Target, a DUF6950 domain-containing protein from Enterobacteriaceae: MFKFQADLSKLLNRYINQQHVFGQNDCNILVAEYIDLVCATEYTDKLKDKYTSIPEGLKICKELTGFNNVLEACETHLEKSETIETGSVILIKKKHKNRVYYVASIVFNNRALVEHENKYQLINVNDFNFELIFNRRK

Starting design, an 82-residue minibinder: MSRRRRRRRRRRRRRRRREFEELRRRAERASRAEAVRLGRGFLERHPEVVEVAEAIDPDVLEAVRSHGLLGLDILEQVLEEL

Here is the predicted structure of the unmutated complex.
């Protein structure tokens, strides 16, 4: 309980107030680091510093992990839920040029780590909408 | 334990909690560096909290000392143990 919160806060603290940089701290890397933390996987080493753009990142992620997107990774390693708790991964549906994709955020207490204007900030979960919730498997 | 000792302990706990709540409100509007400073200052004024946090886990104490607003969220839960 306390140990998980300490580990999660350490992870998220490296993102708070940082500029968003593809391949270093984007939501693919955030989810990879989180899944590595809670599932003892090694996705971060496969993905970090390997790409600098969205199209390149999608190609590298699929090639090296087999996942097409963060949703597939969450479905594989986590459990879909109707409740938010510290450690929940929430997915926000976005549209760009007729393409639909998910952006991931992770909840701590009543806030989530959200990218806005290329910078990560903690935003109250009640102040934005999200589509899906994934929690750690029991 | 006497009634007088229990009343003093409860008053001290309430004062500490009020101090924390005010610090939390300041931290929510503060920079990350200021939130860290506020948390460390609180720990300096309340060494019994440091002892409890470390007894739970040294990583918990480190989070409280260094993780800003998230550390303060953890600290709030540590205070419930006191």

The site combines a helical stretch of the target (Phe2, Lys3, Gln5, Ala6, Asp7, Ser9, Lys10, Leu12, Asn13), strand residues Phe108, Arg111 and Leu122, and loop residues Ile16 and Asn109. The binder meets it mainly with helices 4 and 5. All structures and outcomes here are computed, and none has been confirmed by experiment.

Every substitution is in the binder. Each mutant is made from, and compared with, the best design so far, called the template.

## Mutant 1

What do R24H and I56V do, when Arg24 has no steady partner and Ile56, in helix 3, rests on target Phe2?

The pair is predicted to be neutral. His24 also lacks a partner and Val56 still reaches Phe2, so the lost methyl group seems dispensable. Binder Ala63 loses contact with target Ala6.

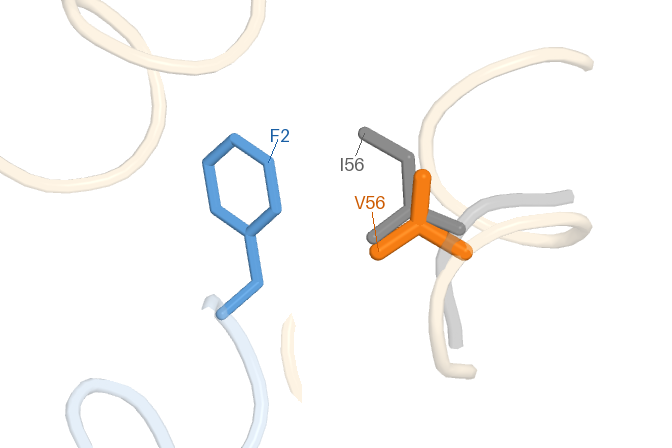
I56V beside target Phe2, with the old side chain gray, the new one orange and target residues blue. Throughout, dashed lines are the polar contacts of just the one model drawn; the text counts only contacts that most of the models share.

## Mutant 2

Arg32, in helix 2, grazes target Asn13 and Asn17, while Leu70, in helix 5, nestles among target Ser9, Leu12, Ile16, Phe108 and Leu122. How do R32K and L70V fare?

Predicted binding is about the same. Val70 keeps only Ser9 and Phe108, and Lys32 hydrogen-bonds to Asn13, which may offset the thinner packing.

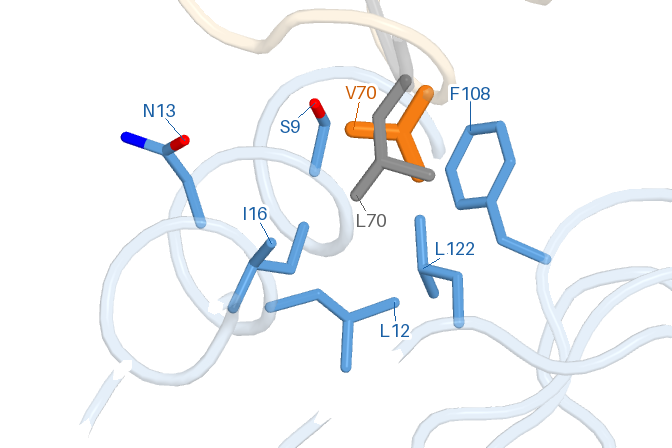
L70V with target Ser9, Leu12, Ile16, Phe108 and Leu122.

## Mutant 3

In helix 4, Asp59 forms a salt bridge with target Lys3 and Ala63 touches target Ala6. Leu70 fills its largely hydrophobic pocket, and Gln77 meets target Phe2 and hydrogen-bonds to Gln5. What follows from D59A, A63G, L70F and Q77E?

Predicted binding is far weaker, and the model cannot place the binder reliably. A lost charge pair, a helix-loosening glycine and a crowded pocket are all plausible causes.

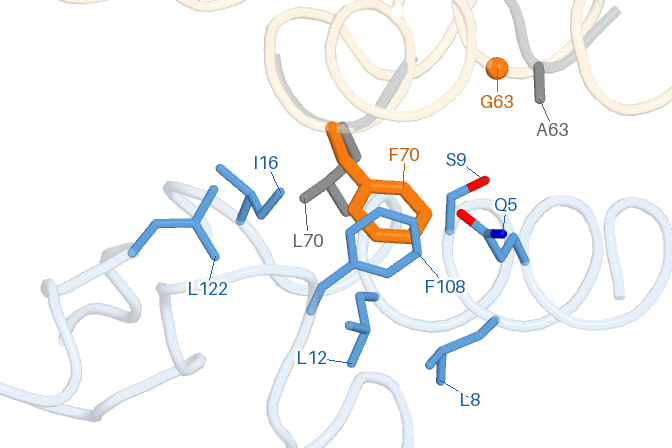
L70F and A63G laid onto the template's pose, near target Gln5, Ser9, Leu12 and Phe108.

## Mutant 4

Leu69 lies against target Arg111, and Glu81, near the binder's end, against target Phe2. What is the effect of L69H with E81P?

The calculation sees little difference. His69 only brushes Arg111 and Pro81 has no lasting contact, which suggests that neither original contact is essential.

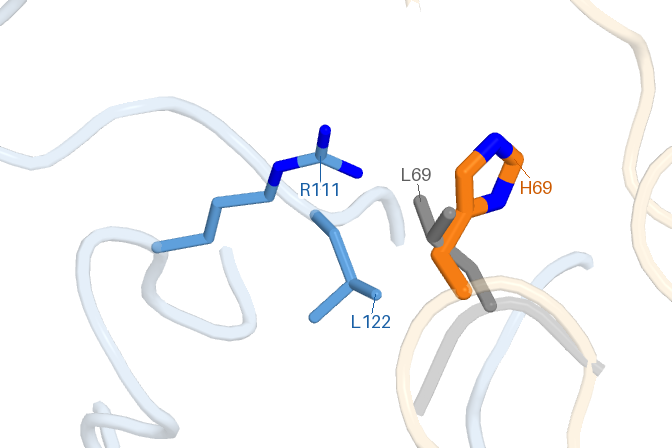
L69H near target Arg111 and Leu122.

## Mutant 5

Loop residue Asp57 skims target Lys3, Val60 touches target Phe2, and Leu70 occupies the pocket. Asp73 sits against target Phe108 and Asn109 and pairs with Arg111. Where do D57H, V60T, L70A and D73H lead?

They are predicted to be strongly deleterious, leaving no trustworthy binding arrangement. Alanine probably leaves the pocket underfilled, and histidine removes a charge complementing Arg111, though no single substitution can be blamed.

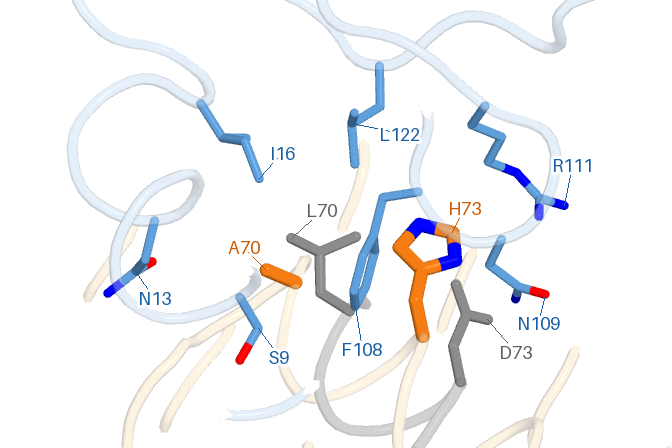
L70A and D73H with target Ser9, Phe108, Asn109 and Arg111.

## Mutant 6

What happens with L69V and L70F, which alter the leucine beside target Arg111 and its neighbor in the pocket?

This mutant comes out behind in the prediction. Both new residues keep the old partners, so the contacts do not explain the decline. The rigid ring may fit awkwardly, or valine may suit the helix less well.

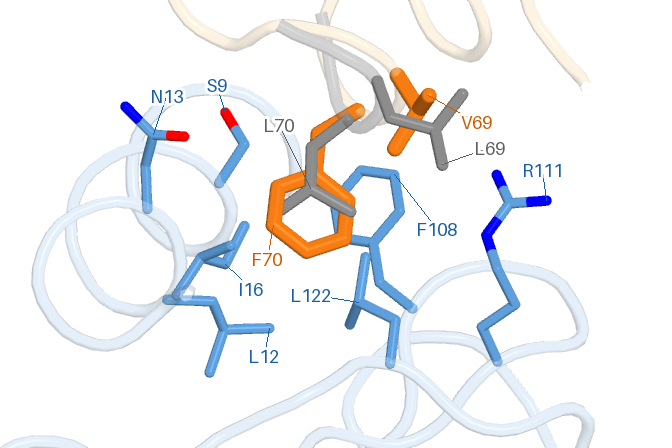
L70F and L69V with target Leu12, Ile16, Phe108, Arg111 and Leu122.

## Mutant 7

Ala63 faces target Ala6, Leu69 meets target Arg111, and Gln77 and Glu81 both touch target Phe2, with Gln77 also bonded to Gln5. How does the combination A63Q, L69V, Q77R and E81T perform?

It is heavily disfavored by the calculation, and the binder's position becomes uncertain. Glutamine may be too long for the space opposite Ala6, although the other substitutions could contribute.

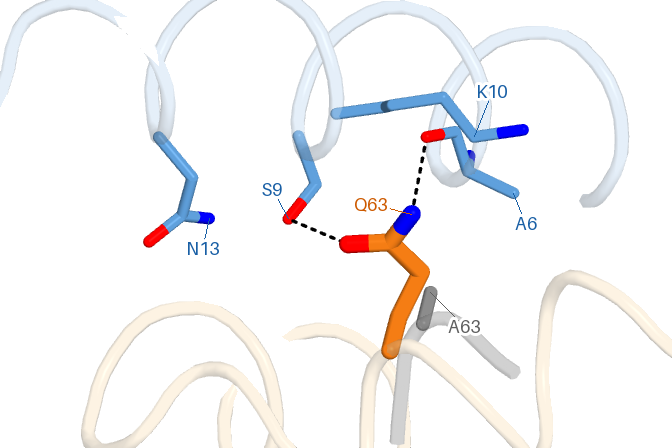
A63Q near target Ala6, Ser9, Lys10 and Asn13.

## Mutant 8

Glu28, in helix 1, forms a salt bridge with target Arg111, and Leu70 spans the pocket. What comes of E28D and L70I?

Predicted binding is essentially unchanged. Asp28 hardly reaches Arg111, and Ile70 retains only target Ser9 and Phe108. New contacts may compensate: binder Arg32 meets target Ile16, and binder Asp59 pairs with target Lys10.

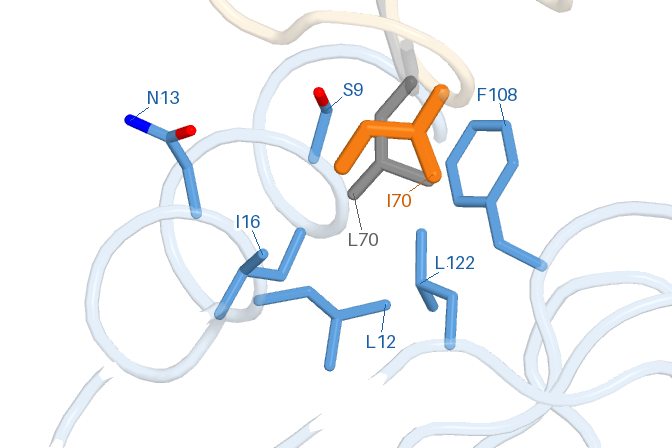
L70I with target Ser9, Leu12, Ile16, Phe108 and Leu122.

## Mutant 9

Glu28 pairs with target Arg111, Ile56 and Val60 both touch target Phe2, and Ser66 grazes target Asn13. What do E28H, I56Q, V60L and S66R bring?

They are predicted to diminish binding sharply. His28 loses the salt bridge, while Gln56, Leu60 and Arg66 keep their predecessors' partners. That hardly explains so large a drop, but the longer side chains may fit poorly around Phe2.

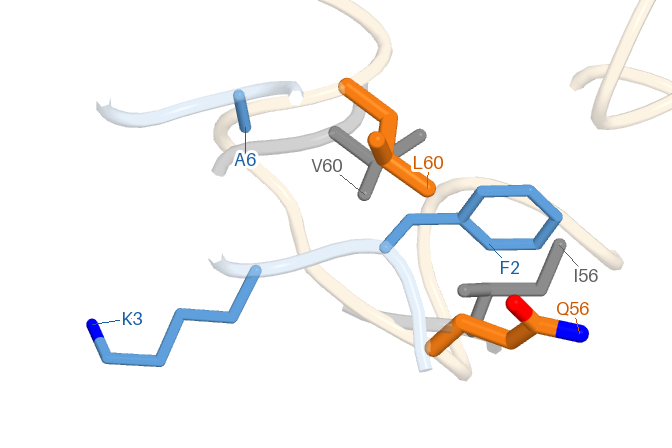
V60L and I56Q with target Phe2, Lys3 and Ala6.

## Mutant 10

How does the design respond to E28D and I74V, given that Glu28 pairs with target Arg111 and Ile74 lies against target Gln5 and Phe108?

Predicted binding is weaker. Asp28 keeps the salt bridge this time, but Val74 loses Gln5. Binder Asp73 also loses its bridge to Arg111, and binder Gln77 its bond to Gln5. Since E28D was tolerated in mutant 8, the likelier cause is valine seating helix 5 less well.

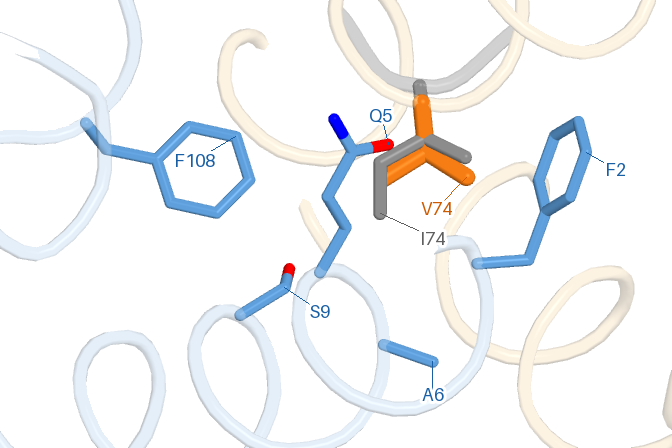
I74V with target Phe2, Gln5, Ser9 and Phe108.

## Mutant 11

Ile56 rests on target Phe2, whereas Leu79, in helix 5, has no steady partner. What results from I56H and L79I?

The pair is predicted to be beneficial, and this mutant becomes the template. His56 stays on Phe2, perhaps gaining a ring-to-ring interaction, and Ile79 makes no steady contact. Binder Asp57 now settles against target Lys3, and binder Arg32 replaces His67 in packing against target Asn13. Either substitution could be responsible.

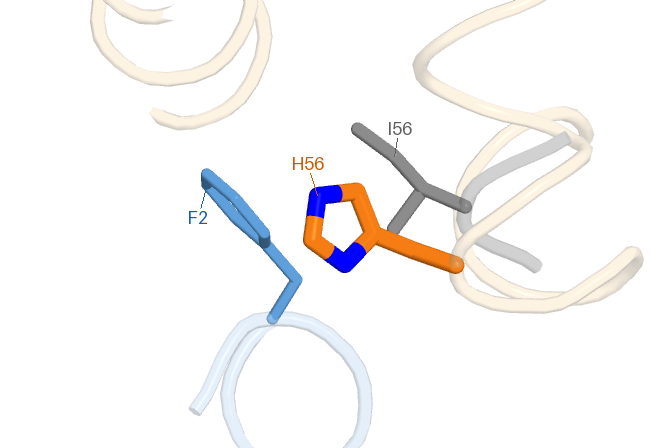
I56H beside target Phe2.

## Mutant 12

Arg32 now touches and hydrogen-bonds to target Asn13. Asp59 pairs with target Lys3, Leu69 meets target Arg111, and Glu81 touches target Phe2. How do R32Y, D59Y, L69Q and E81L compare?

The calculation disfavors them. Tyr32 keeps the hydrogen bond and adds target Ile16 and Leu122, while Gln69 and Leu81 keep their partners. Tyr59, however, only skims target Ala6, and binder Asp57 also lets go of Lys3. Losing that lysine may outweigh the added packing.

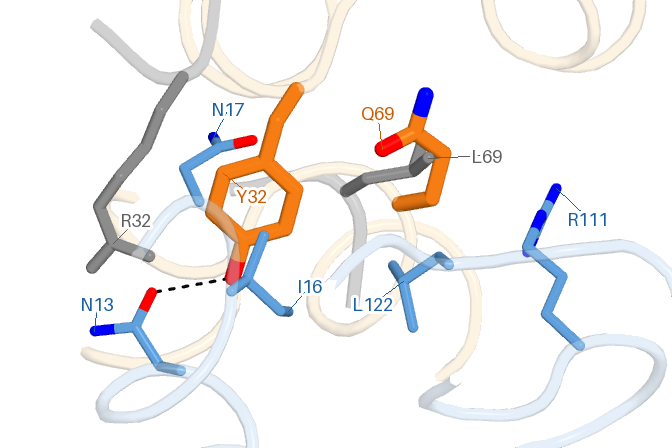
R32Y and L69Q with target Asn13, Ile16, Arg111 and Leu122.

## Mutant 13

Phe20, in helix 1, has no lasting target contact, and Glu81 touches target Phe2. What is the outcome of F20Y with E81N?

Predicted binding weakens. Tyr20 remains without a partner and Asn81 still touches Phe2. Target Asn13 loses its packing with binder Arg32 and its backbone hydrogen bond with binder His67, but the substitutions offer no clear reason why.

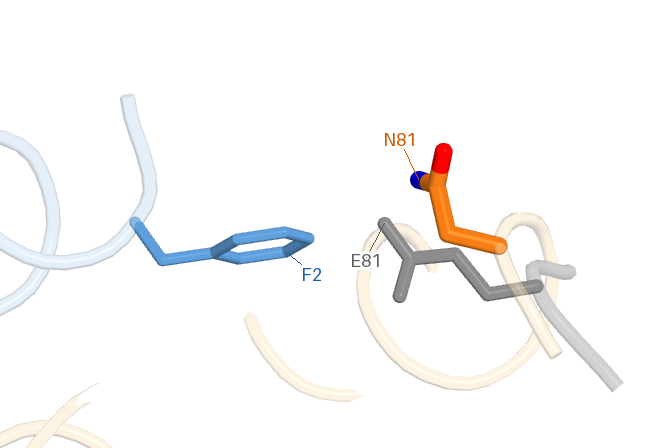
E81N beside target Phe2.

## Mutant 14

Asp59 pairs with target Lys3 but also lies near the like-charged target Asp7, and Val78 touches target Phe2. What do D59N and V78M change?

The mutant falls behind in the prediction. Asn59 trades the salt bridge for a hydrogen bond to Asp7, and Met78 stays on Phe2. Binder Arg32 and Leu69 lose their packing on the target. The attraction to Lys3 may be worth more than relief from Asp7, though methionine could share the blame.

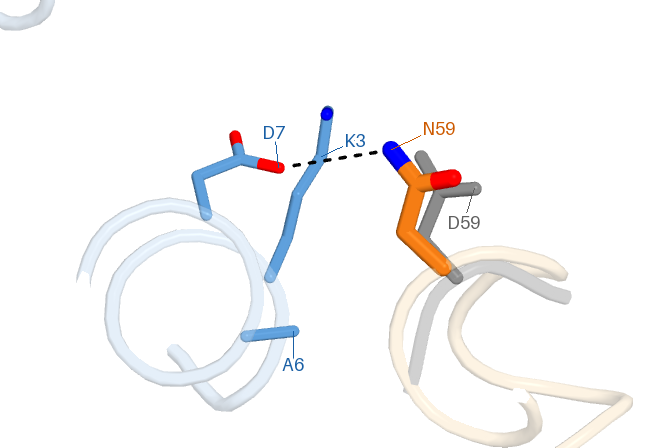
D59N with target Lys3, Ala6 and Asp7.

## Mutant 15

Arg32 bonds to target Asn13, Asp57 leans on target Lys3, Leu70 fills the pocket, and Gln77 meets target Phe2 and Gln5. What about R32H, D57E, L70H and Q77L together?

Predicted binding is much weaker. His32 shifts to target Ile16, Glu57 scarcely reaches Lys3, and Leu77 keeps only Phe2. His70 loses target Ser9 and Ile16 and puts a polar ring among hydrophobic side chains, a likely cost alongside the lost hydrogen bonds.

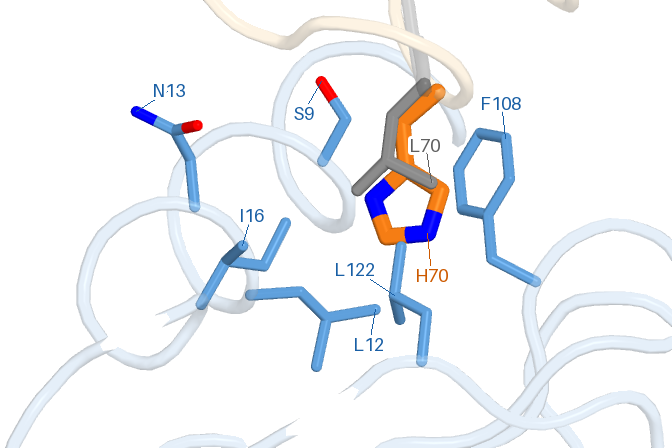
L70H with target Ser9, Leu12, Ile16, Phe108 and Leu122.

## Mutant 16

Ala35 and Val52 have no steady target partners. Gln77 and Glu81 touch target Phe2, and Gln77 also bonds to target Gln5. How do A35K, V52A, Q77G and E81D play out?

They are predicted to boost binding, and all four pass into the new template. Lys35 and Ala52 make no steady contact, Asp81 stays on Phe2, and Gly77 only grazes it and gives up the Gln5 bond. The contacts leave the gain unexplained, although smaller side chains might let helix 5 settle more comfortably.

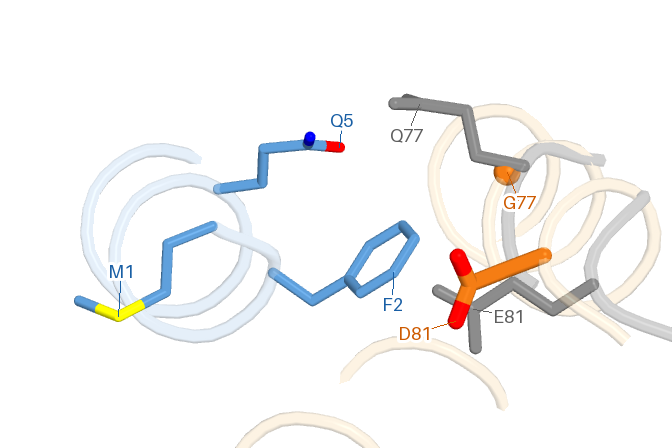
Q77G and E81D with target Met1, Phe2 and Gln5.

## Mutant 17

What follows when L70N and V78N replace the pocket leucine and a valine that touches target Phe2?

The pair is predicted to be severely deleterious, with no dependable placement of the binder. Both substitutions put a polar amide against hydrophobic surface, where it probably sheds water without finding hydrogen-bond partners.

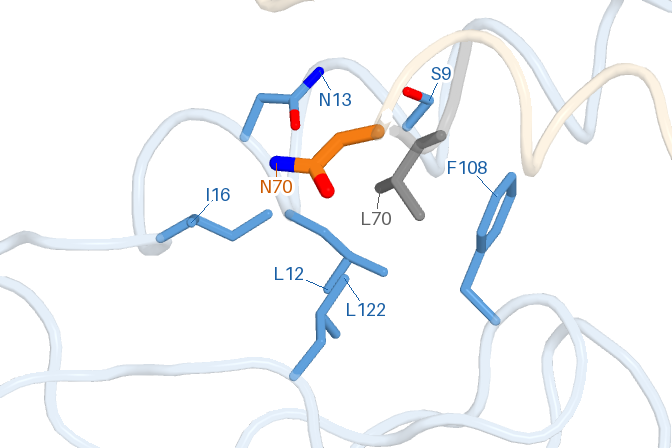
L70N with target Ser9, Leu12, Ile16, Phe108 and Leu122.

## Mutant 18

Arg32 now only brushes target Asn13, Leu69 meets target Arg111, Leu70 sits in the pocket, and Val78 touches target Phe2. What do R32P, L69M, L70V and V78T do?

The mutant comes out far behind in the prediction, and its position on the target is unresolved. L70V was tolerated in mutant 2, so it is unlikely to be the whole cause. Proline may disrupt helix 2, and threonine brings a hydroxyl toward Phe2.

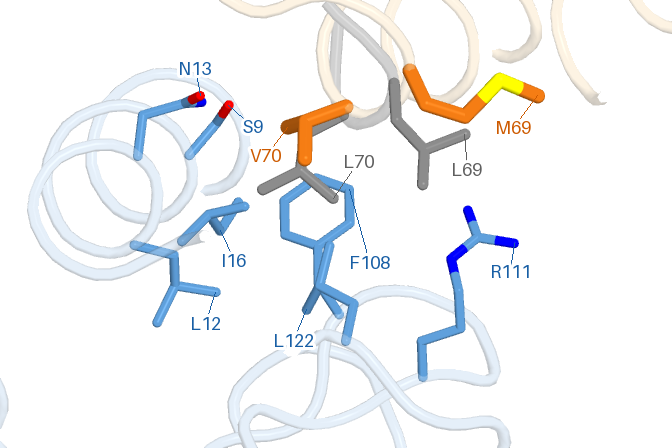
L70V and L69M laid onto the template's pose, near target Leu12, Phe108, Arg111 and Leu122.

## What the target wants

The best design is mutant 16, which carries A35K, V52A, I56H, Q77G, L79I and E81D. Its interface is modelled with confidence, and its predicted binding is far stronger than that of the starting design.

Final sequence: MSRRRRRRRRRRRRRRRREFEELRRRAERASRAEKVRLGRGFLERHPEVVEAAEAHDPDVLEAVRSHGLLGLDILEGVIEDL

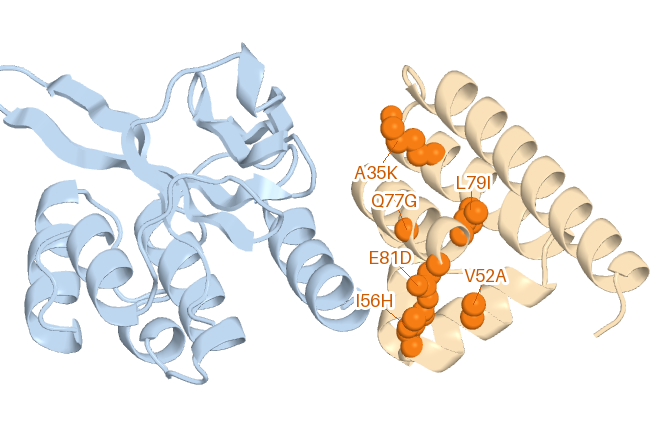
The final complex, with the target pale blue, the binder pale orange and side chains that differ from the start as orange spheres.

The predictions favor an aliphatic side chain at binder position 70, in the pocket formed by target Ser9, Leu12, Ile16, Phe108 and Leu122. Leucine reaches all of it, while isoleucine and valine can be tolerated. Binder Ile74 continues the packing onto target Gln5 and Phe108. Around target Phe2, the favored arrangement is binder His56, compact hydrophobic Val60 and Val78, and small residues at 77 and 81.

At the edges, the calculation favors acidic binder residues facing the target's positive charges: Asp59 with Lys3 and Asp73 with Arg111. Binder His67, never varied, hydrogen-bonds to target Ser9 and Asn13. Alanine appears to suit binder position 63, although its contact with target Ala6 also disappears in neutral mutants.

The predictions argue against polar, aromatic or very small residues at binder position 70, polar residues at 78, a shorter side chain at 74, and removal of the charge at 59 or 73. Every mutant combines substitutions, so these preferences remain inferences.